# Mutating a nanobody against a bacterial DUF2185 protein

Target, a bacterial DUF2185 domain-containing protein: MIEPWPFLDPRNVAVFTTQSVLENRAPILMVTHDEDDGSWQFLDGTVPKTEDGRIMGLEEIVSKDHSILELADLPEGWMAYRQTPLSPWKRMKHGSSNYEE

Starting nanobody (VHH): QVQLQESGGGLVQAGGSLRLSCAASGITISTYRAAWYRQTPGKQRERIAIINIAGITRYVDSVKGRFTISRDDAKNTMYLQMNSLIPEDTAVYYCNLRRKLLDDAENFWGRGTQVTVSS

Computed backbone of the complex, before any changes:
Amino acid sequence: MIEPWPFLDPRNVAVFTTQSVLENRAPILMVTHDEDDGSWQFLDGTVPKTEDGRIMGLEEIVSKDHSILELADLPEGWMAYRQTPLSPWKRMKHGSSNYEE
Amino acid sequence: QVQLQESGGGLVQAGGSLRLSCAASGITISTYRAAWYRQTPGKQRERIAIINIAGITRYVDSVKGRFTISRDDAKNTMYLQMNSLIPEDTAVYYCNLRRKLLDDAENFWGRGTQVTVSS
Repeated sequence: MIEPWPFLDPRNVAVFTTQSVLENRAPILMVTHDEDDGSWQFLDGTVPKTEDGRIMGLEEIVSKDHSILELADLPEGWMAYRQTPLSPWKRMKHGSSNYEE
Repeated sequence: QVQLQESGGGLVQAGGSLRLSCAASGITISTYRAAWYRQTPGKQRERIAIINIAGITRYVDSVKGRFTISRDDAKNTMYLQMNSLIPEDTAVYYCNLRRKLLDDAENFWGRGTQVTVSS
């Protein structure tokens, strides 16, 4: 069990990832915190397809890569990106949501 | 084939309550963000309530405290409980399921159900 737990979200909250991340075939290089619904996504930095989307628990994702703990305060509507798992996270505002039309 | 079917709409007096249901077929709702929208003639469709895959709910200010979104994954159905209705709530109500990974999205809509609140 990861302690301290810095996220406002519970350890077992459902988050999005991809099959490649789930299967440890790709590293986590991009994280989003959705402005509209507060959901989290953990992606390998490629352009994902929804058919490859998977759901995991938040603590399970953090266990794959402890650097994710640094992003517990990532605001809604923001994303974080890094070029490699050894690179520092860089944060930027994520501009678009297409929830209507 | 994916179908979303709203039910529970109708005519109600101000101060009354309605419960809208949205039954899904051809899709499993548990992996999608669920939402209710409403639209009055001549206006853009407004998203009024959301429940995400984590169960977090959000509401626009005009319905907060009066409306409750919920989902029953076992019945593959989502709901909108609408209390303390006012004439301004008169609209066509649509259920919506969406799953988005960055720029790739799936988005499904119901056909809508009319809610009319009389004074």

Residues are numbered sequentially along each chain, not by an antibody scheme. At the outset, the nanobody's CDR2 and nearby arginines face an acidic target loop, E35 to D37. CDR2 also reaches the target strand A14 to F16, while CDR3 lies across target F16, M30, Q41, L43, P48 and T50.

All structures and binding changes here are computed by modelling the complex, and none is measured. Each step mutates the parent, meaning the best nanobody so far.

## Step 1: R99M

How does the R99M variant fare against the target compared with the parent?

Prediction: It fares about equally, and the parent stays.

In CDR3, R99 rests against target F16. Methionine keeps that contact and adds target T50, and the framework picks up contacts with the target's C-terminal tail. However, binder R47 loses its salt bridge to target D36, and binder D104 stops packing on target T50. The gains and losses may cancel.

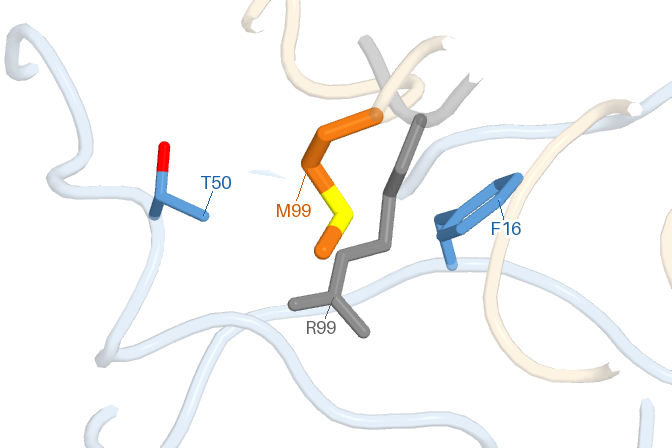
R99M near target F16 and T50, with the old side chain gray, the new one orange and target residues blue. Only one of the repeated predictions is pictured each time, with dashes for its possible hydrogen bonds; the description keeps to bonds found in a majority of the models.

## Step 2: K100L

Is the K100L variant worse at binding the target than the parent?

Prediction: Yes, it is worse, and it is dropped.

The backbone of CDR3 residue K100 hydrogen-bonds to target Q41. The variant cannot be placed reliably on the target. Leucine could offer the same backbone bond, so the cost may lie in losing a positive charge beside an acidic surface.

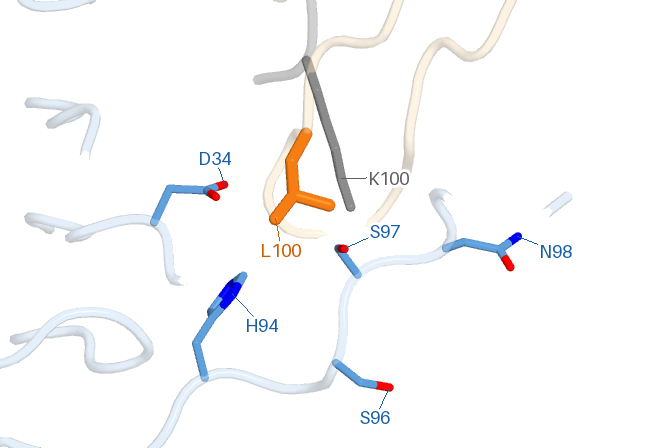
K100L with target D34, H94 and N98.

## Step 3: L101F/E106P

How would L101F/E106P change the binder's engagement with the target?

Prediction: It weakens engagement, so the parent is retained.

In CDR3, L101 nestles among target F16, P48 and T50, and E106 also meets T50. The variant's binding position is uncertain. Phenylalanine may crowd the space, or proline may distort the loop, and the pair does not reveal which.

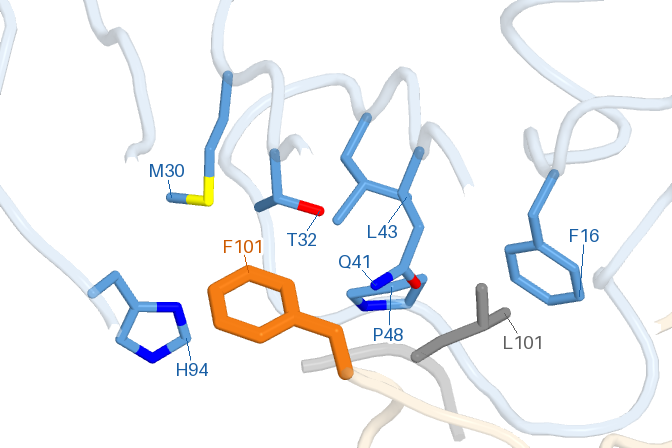
L101F with target F16, L43 and P48.

## Step 4: I53P/D104K

Does I53P/D104K disrupt the binder's association with the target?

Prediction: Yes, association is severely disrupted, and neither mutation is kept.

I53 in CDR2 covers a hydrophobic patch of target A14, V15, F16 and I55. D104 in CDR3 hydrogen-bonds to the backbone of target T50. No dependable complex emerges. Proline would cover less of the patch, and lysine cannot accept a hydrogen bond as aspartate does, so either could be responsible.

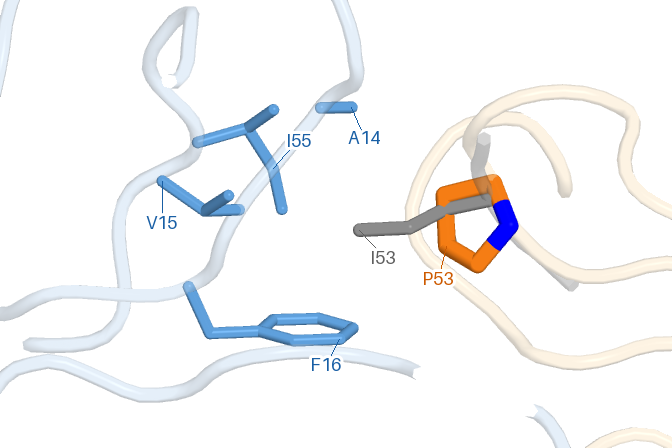
I53P with target A14, V15, F16 and I55.

## Step 5: I29L/N107D

What verdict would you give I29L/N107D for binding the target?

Prediction: Favourable; binding goes up, and this variant becomes the parent.

Neither position 29 in CDR1 nor 107 in CDR3 holds a lasting target contact, before or after. Elsewhere, binder R58 gains a hydrogen bond to the backbone of target D36, and binder R99 reaches target T50. The benefit seems indirect, perhaps through loop positioning, and cannot be assigned to either mutation.

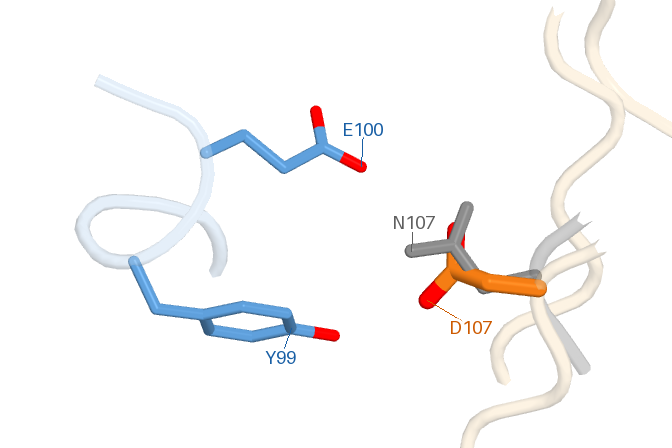
N107D with target Y99 and E100.

## Step 6: A105G/D107F

If A105G/D107F were adopted, would it be worth keeping for binding purposes?

Prediction: No, binding declines sharply, so the parent stands.

A105 in CDR3 only grazes target T50, and glycine loses that touch. Position 107 stays out of steady contact. Binder K100 gains a salt bridge to target D34, but binder R47 and R58 lose their bonds to target D36, and binder R99 leaves target F16. A more flexible loop or an exposed aromatic ring may unsettle the fit.

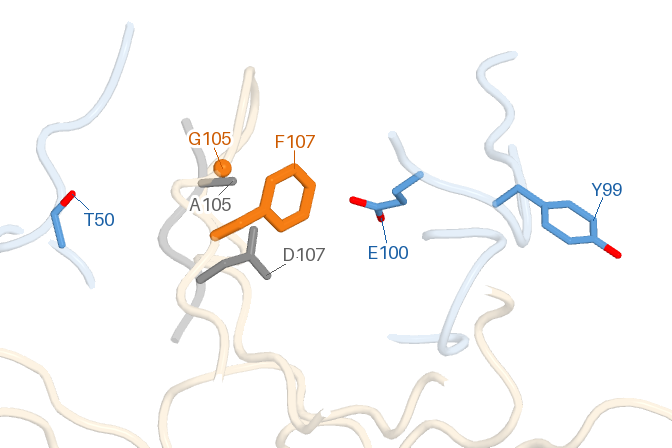
A105G/D107F with target T50, Y99 and E100.

## Step 7: N52Q/D104E

How does N52Q/D104E compare with the parent against the target?

Prediction: It fares far worse and is discarded.

N52 in CDR2 hydrogen-bonds to the backbone of target D37. Binder D104 does the same at target T50 and lies against K49. Each mutation preserves the chemical group but adds a methylene, and no trustworthy binding arrangement results. At least one of these backbone bonds probably needs the shorter reach.

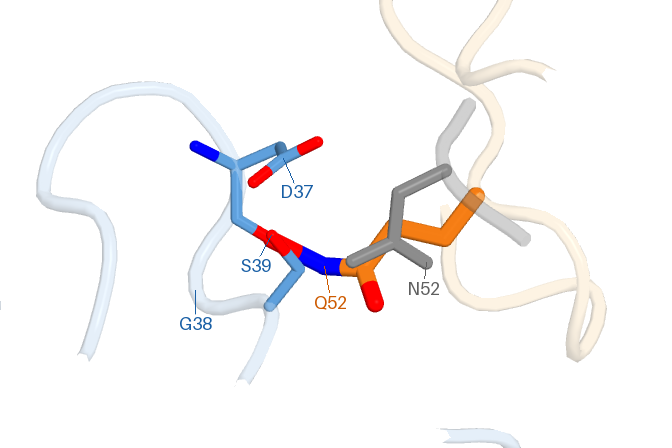
N52Q with target D37, G38 and S39.

## Step 8: R58Q/L102P

Does the R58Q/L102P variant bind the target less well than the parent?

Prediction: Yes, it is much worse, and the parent is unchanged.

R58 in CDR2 bonds to the backbone of target E35 and D36 and forms a salt bridge with E76. L102 in CDR3 packs against target M30, L43 and P48, with a backbone bond to Q41. The variant's placement is unresolved. Glutamine removes the charge, and proline removes a backbone NH and much hydrophobic reach, so both are plausible causes.

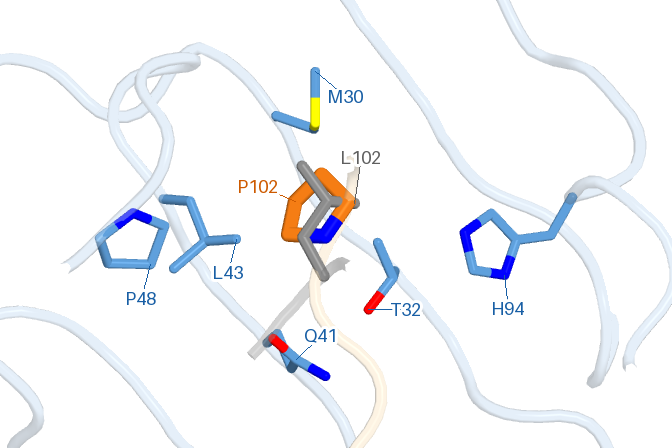
L102P with target M30, Q41, L43 and P48.

## Step 9: N52P/L101V

What would N52P/L101V do to engagement with the target?

Prediction: It weakens engagement greatly and is not carried forward.

Proline cannot reproduce binder N52's side-chain bond to target D37. Valine is shorter than binder L101 and may fall short of target F16, P48 and T50. These remain inferences, because the variant settles into no convincing position.

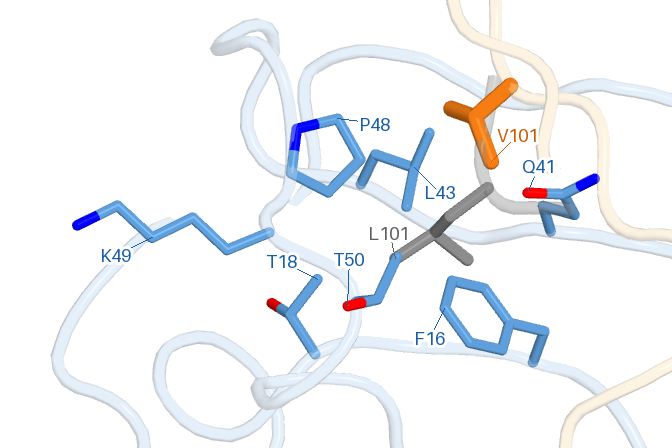
L101V with target F16, P48 and T50.

## Step 10: I53N/L102A

Is association with the target disrupted by I53N/L102A?

Prediction: Yes, it is badly disrupted, and the parent remains.

Asparagine brings a polar amide to binder I53's hydrophobic patch around target F16. Alanine removes most of the side chain that binder L102 lays against target M30, L43 and P48. The complex cannot be modelled with confidence, consistent with a need for hydrophobic bulk at one or both sites.

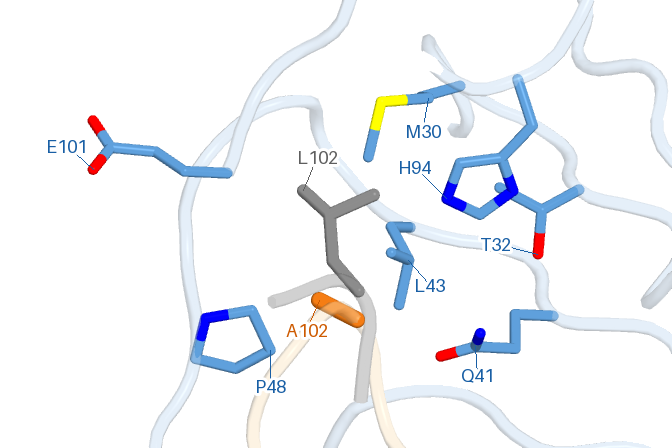
L102A with target M30, L43 and P48.

## Step 11: A54G/R99M

What is the verdict on A54G/R99M for target binding?

Prediction: Favourable; binding rises, and both mutations pass into the new parent.

Position 54 in CDR2 only brushes target V13 and A14 as either residue. Binder M99 meets target F16 and T50, as arginine does, while binder L101 trades target T50 for Q41. These small shifts do not explain the gain. R99M alone is neutral in step 1, so glycine or the changed background may matter.

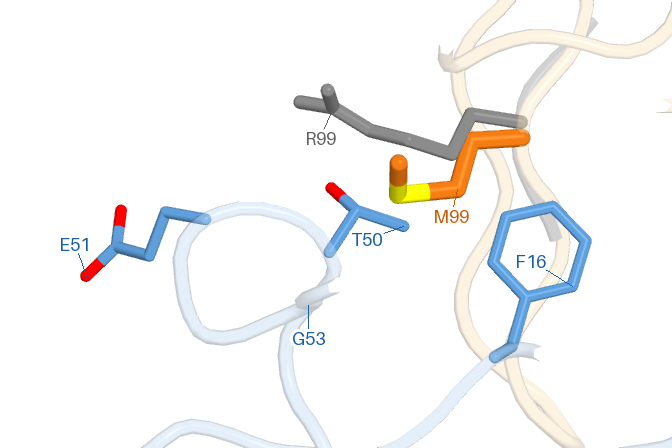
R99M with target F16, T50 and G53.

## Step 12: D104G/D107N

Would D104G/D107N be worth keeping for binding?

Prediction: No, binding falls steeply, and the pair is set aside.

Glycine gives up binder D104's packing on target K49 and T50 and its bond to the T50 backbone. Binder position 107 merely skims the target's tail either way. The framework gains tail contacts, but binder R47 and R58 release target D36, and binder L101 leaves target F16. Losing the D104 anchor is a likely cause, though it is not tested alone.

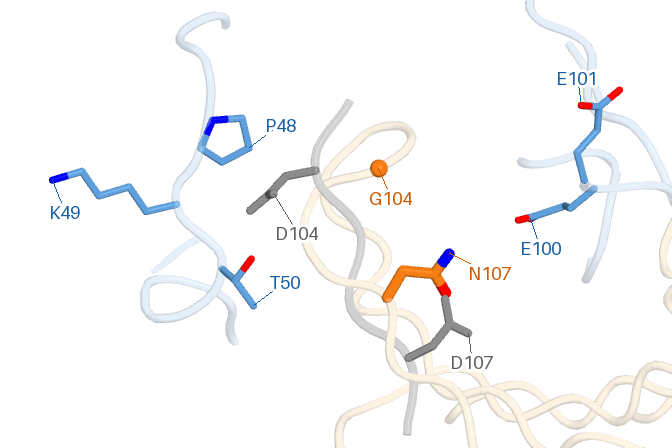
D104G/D107N with target K49, T50, E100 and E101.

## Step 13: G54A/R98N

How does the G54A/R98N variant fare beside the parent?

Prediction: It fares much worse, so G54 and R98 stay.

Alanine at binder position 54 touches target V13 and A14 as lightly as glycine does. In CDR3, R98 forms a salt bridge with the target's last residue, E101, whereas asparagine finds no stable partner. Binder R58 also loses its bond to target D36, and binder L101 leaves target Q41. The lost charge may matter, but so may the restored methyl group.

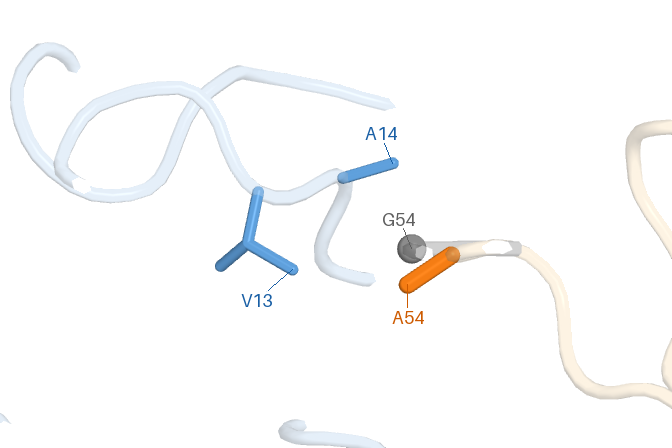
G54A with target V13 and A14.

## Step 14: E106D

Is E106D worse at binding the target than the parent?

Prediction: Yes, it is far worse, and glutamate is retained.

Binder E106 has only a glancing contact with target T50. Aspartate forms a hydrogen bond there, while binder R58 loses its bond to target D36. The contacts hardly account for so large a drop, although the shorter side chain might pull CDR3 out of register. A new hydrogen bond is no guarantee of a better interface.

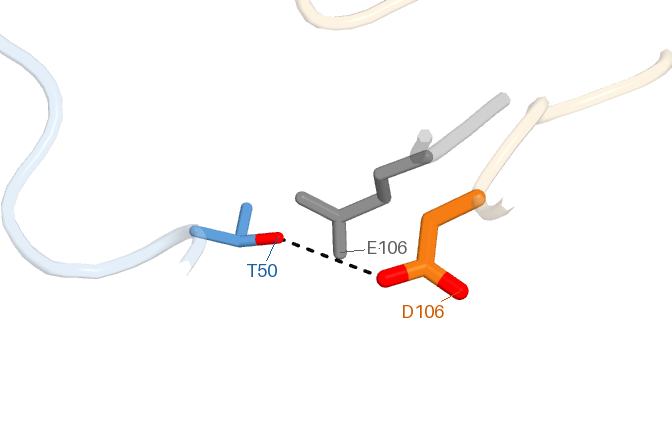
E106D with target T50.

## Step 15: L102N/D107S

How would L102N/D107S alter engagement with the target?

Prediction: It weakens engagement markedly and is rejected.

Binder L102 sits against target M30, L43 and P48, but asparagine only skirts T46, V47 and P48. Serine at binder position 107 loses a faint touch on target E101. The nanobody shifts, gaining framework contacts with the tail and losing the R47 and R58 bonds to target D36. A polar residue probably suits this hydrophobic hollow poorly, though D107S may contribute.

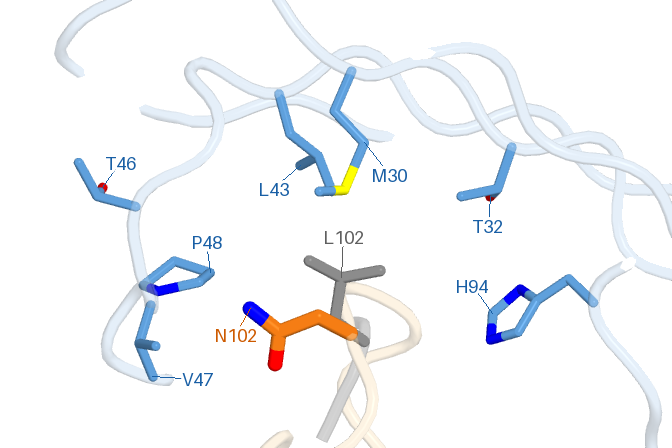
L102N with target M30, L43, V47 and P48.

## Step 16: A105I

Does A105I disrupt association with the target?

Prediction: No, association is promoted, and this variant becomes the parent.

Isoleucine at this CDR3 position grazes target T50 just as alanine does. Binder M99, L101 and L102 actually lose contact with target F16, Q41 and L43, respectively, so the contacts do not explain the improvement. A β-branched side chain may steady the loop, which would also fit the poor showing of the glycine-bearing pair in step 6.

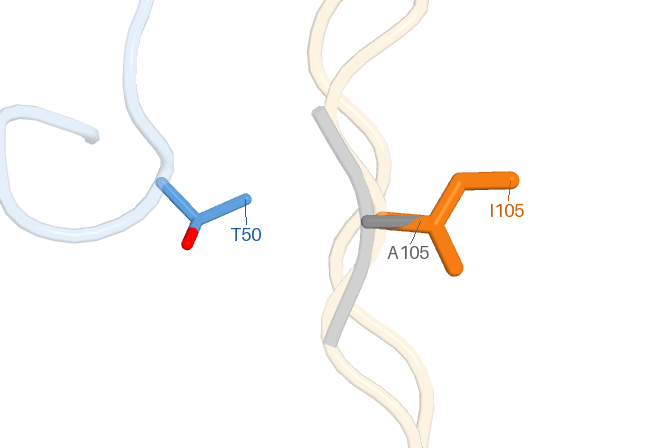
A105I with target T50.

## Step 17: I56T/M99R

What verdict does I56T/M99R earn for binding the target?

Prediction: Unfavourable; binding goes down a long way, and the parent is kept.

I56 in CDR2 lightly touches target D9 and D37, and threonine holds neither. Binder position 99 meets target T50 as either residue. Binder L101 gains target T50, but binder E106 loses it, and binder R33 loses a salt bridge to target D36. The damage cannot be divided between the mutations from this pair alone.

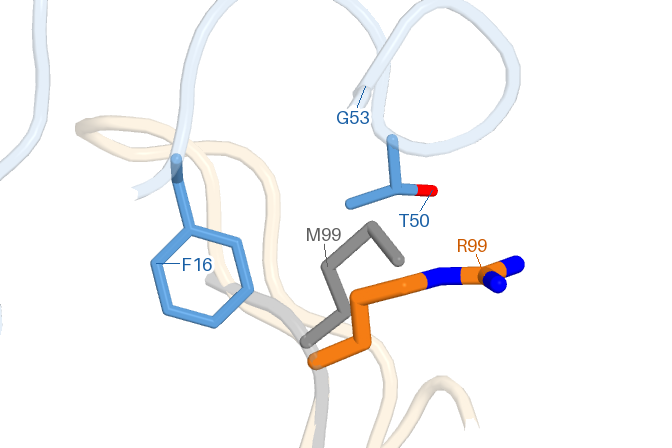
M99R with target F16, T50 and G53.

## Step 18: N52H/L102Y

If N52H/L102Y were adopted, would binding benefit?

Prediction: No, binding declines heavily, so it is left behind.

Histidine gives up binder N52's bond to the backbone of target D37 and leans on S39 instead. Tyrosine keeps binder L102's contacts with target M30, Q41 and P48 and adds H94. The nanobody shifts, parting binder R33 from target D36 and binder D104 from target K49. Either ring may be too bulky for the parent's fit.

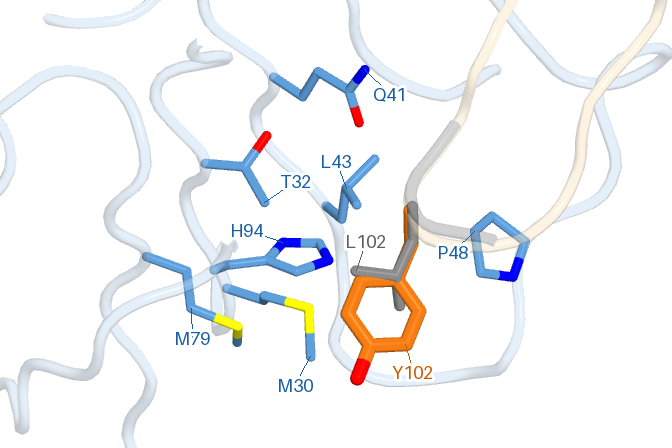
L102Y with target M30, Q41, P48 and H94.

## Step 19: M99R

How does the M99R variant fare compared with the parent?

Prediction: It fares worse, and methionine stays.

Arginine keeps the contact with target T50 and adds F16. Binder L101 gains target L43 and T50, while binder E106 loses T50. The added contacts thus bring no predicted benefit. Methionine's advantage seems to depend on its surroundings, since the two residues tie in step 1. The larger drop in step 17 suggests that I56T carries its own cost.

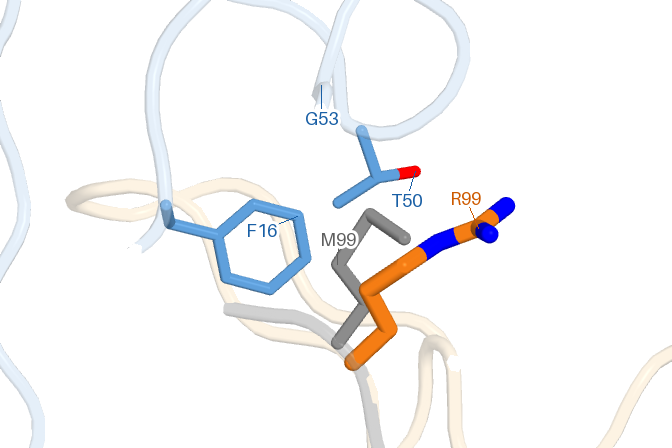
M99R beside target F16, T50 and G53.

## What this target wants from a binder

The best design overall comes from step 16 and carries I29L/A54G/R99M/A105I/N107D. It is predicted to bind far better than the starting nanobody, with a confidently modelled interface.

Final nanobody: QVQLQESGGGLVQAGGSLRLSCAASGITLSTYRAAWYRQTPGKQRERIAIINIGGITRYVDSVKGRFTISRDDAKNTMYLQMNSLIPEDTAVYYCNLRMKLLDDIEDFWGRGTQVTVSS

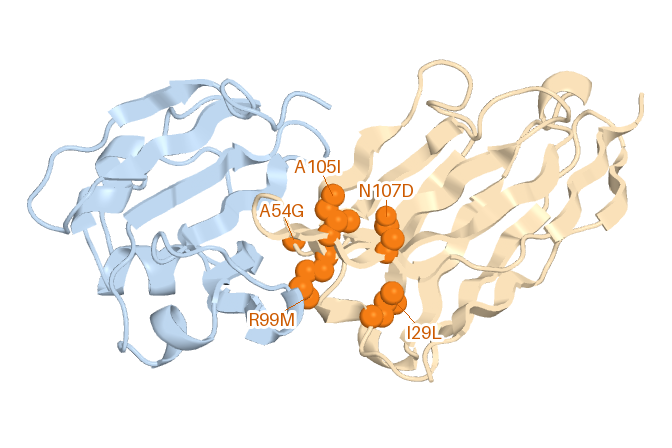
The final complex, with the target pale blue, the binder pale orange and side chains that differ from the start as orange spheres.

The predictions favor positive charge facing the target's acidic surface. Binder R33 and R47 pair with target D36, R58 with target E76, and K100 with target D34. Binder K100 also bonds to target Q41 and Y99. They favor short polar side chains where the target offers its backbone: binder N52 at target D37, and binder D104 at target T50.

The hydrophobic patches appear to want medium-sized aliphatic residues: binder I53 on target A14 to F16, L101 on target F16 and P48, and L102 on target M30 and P48. Variants with smaller, polar, aromatic or proline replacements here all lose predicted binding, although each carries a second mutation.

Around target T50, single mutations support binder M99 in the final background, I105 over alanine, and E106 over aspartate. Binder L29, G54 and D107 enter only as parts of pairs. The predictions favor leaving the anchors intact and tuning the loop positions around them, while avoiding lost positive charges, prolines at contact sites and changes in the reach of hydrogen-bonding side chains.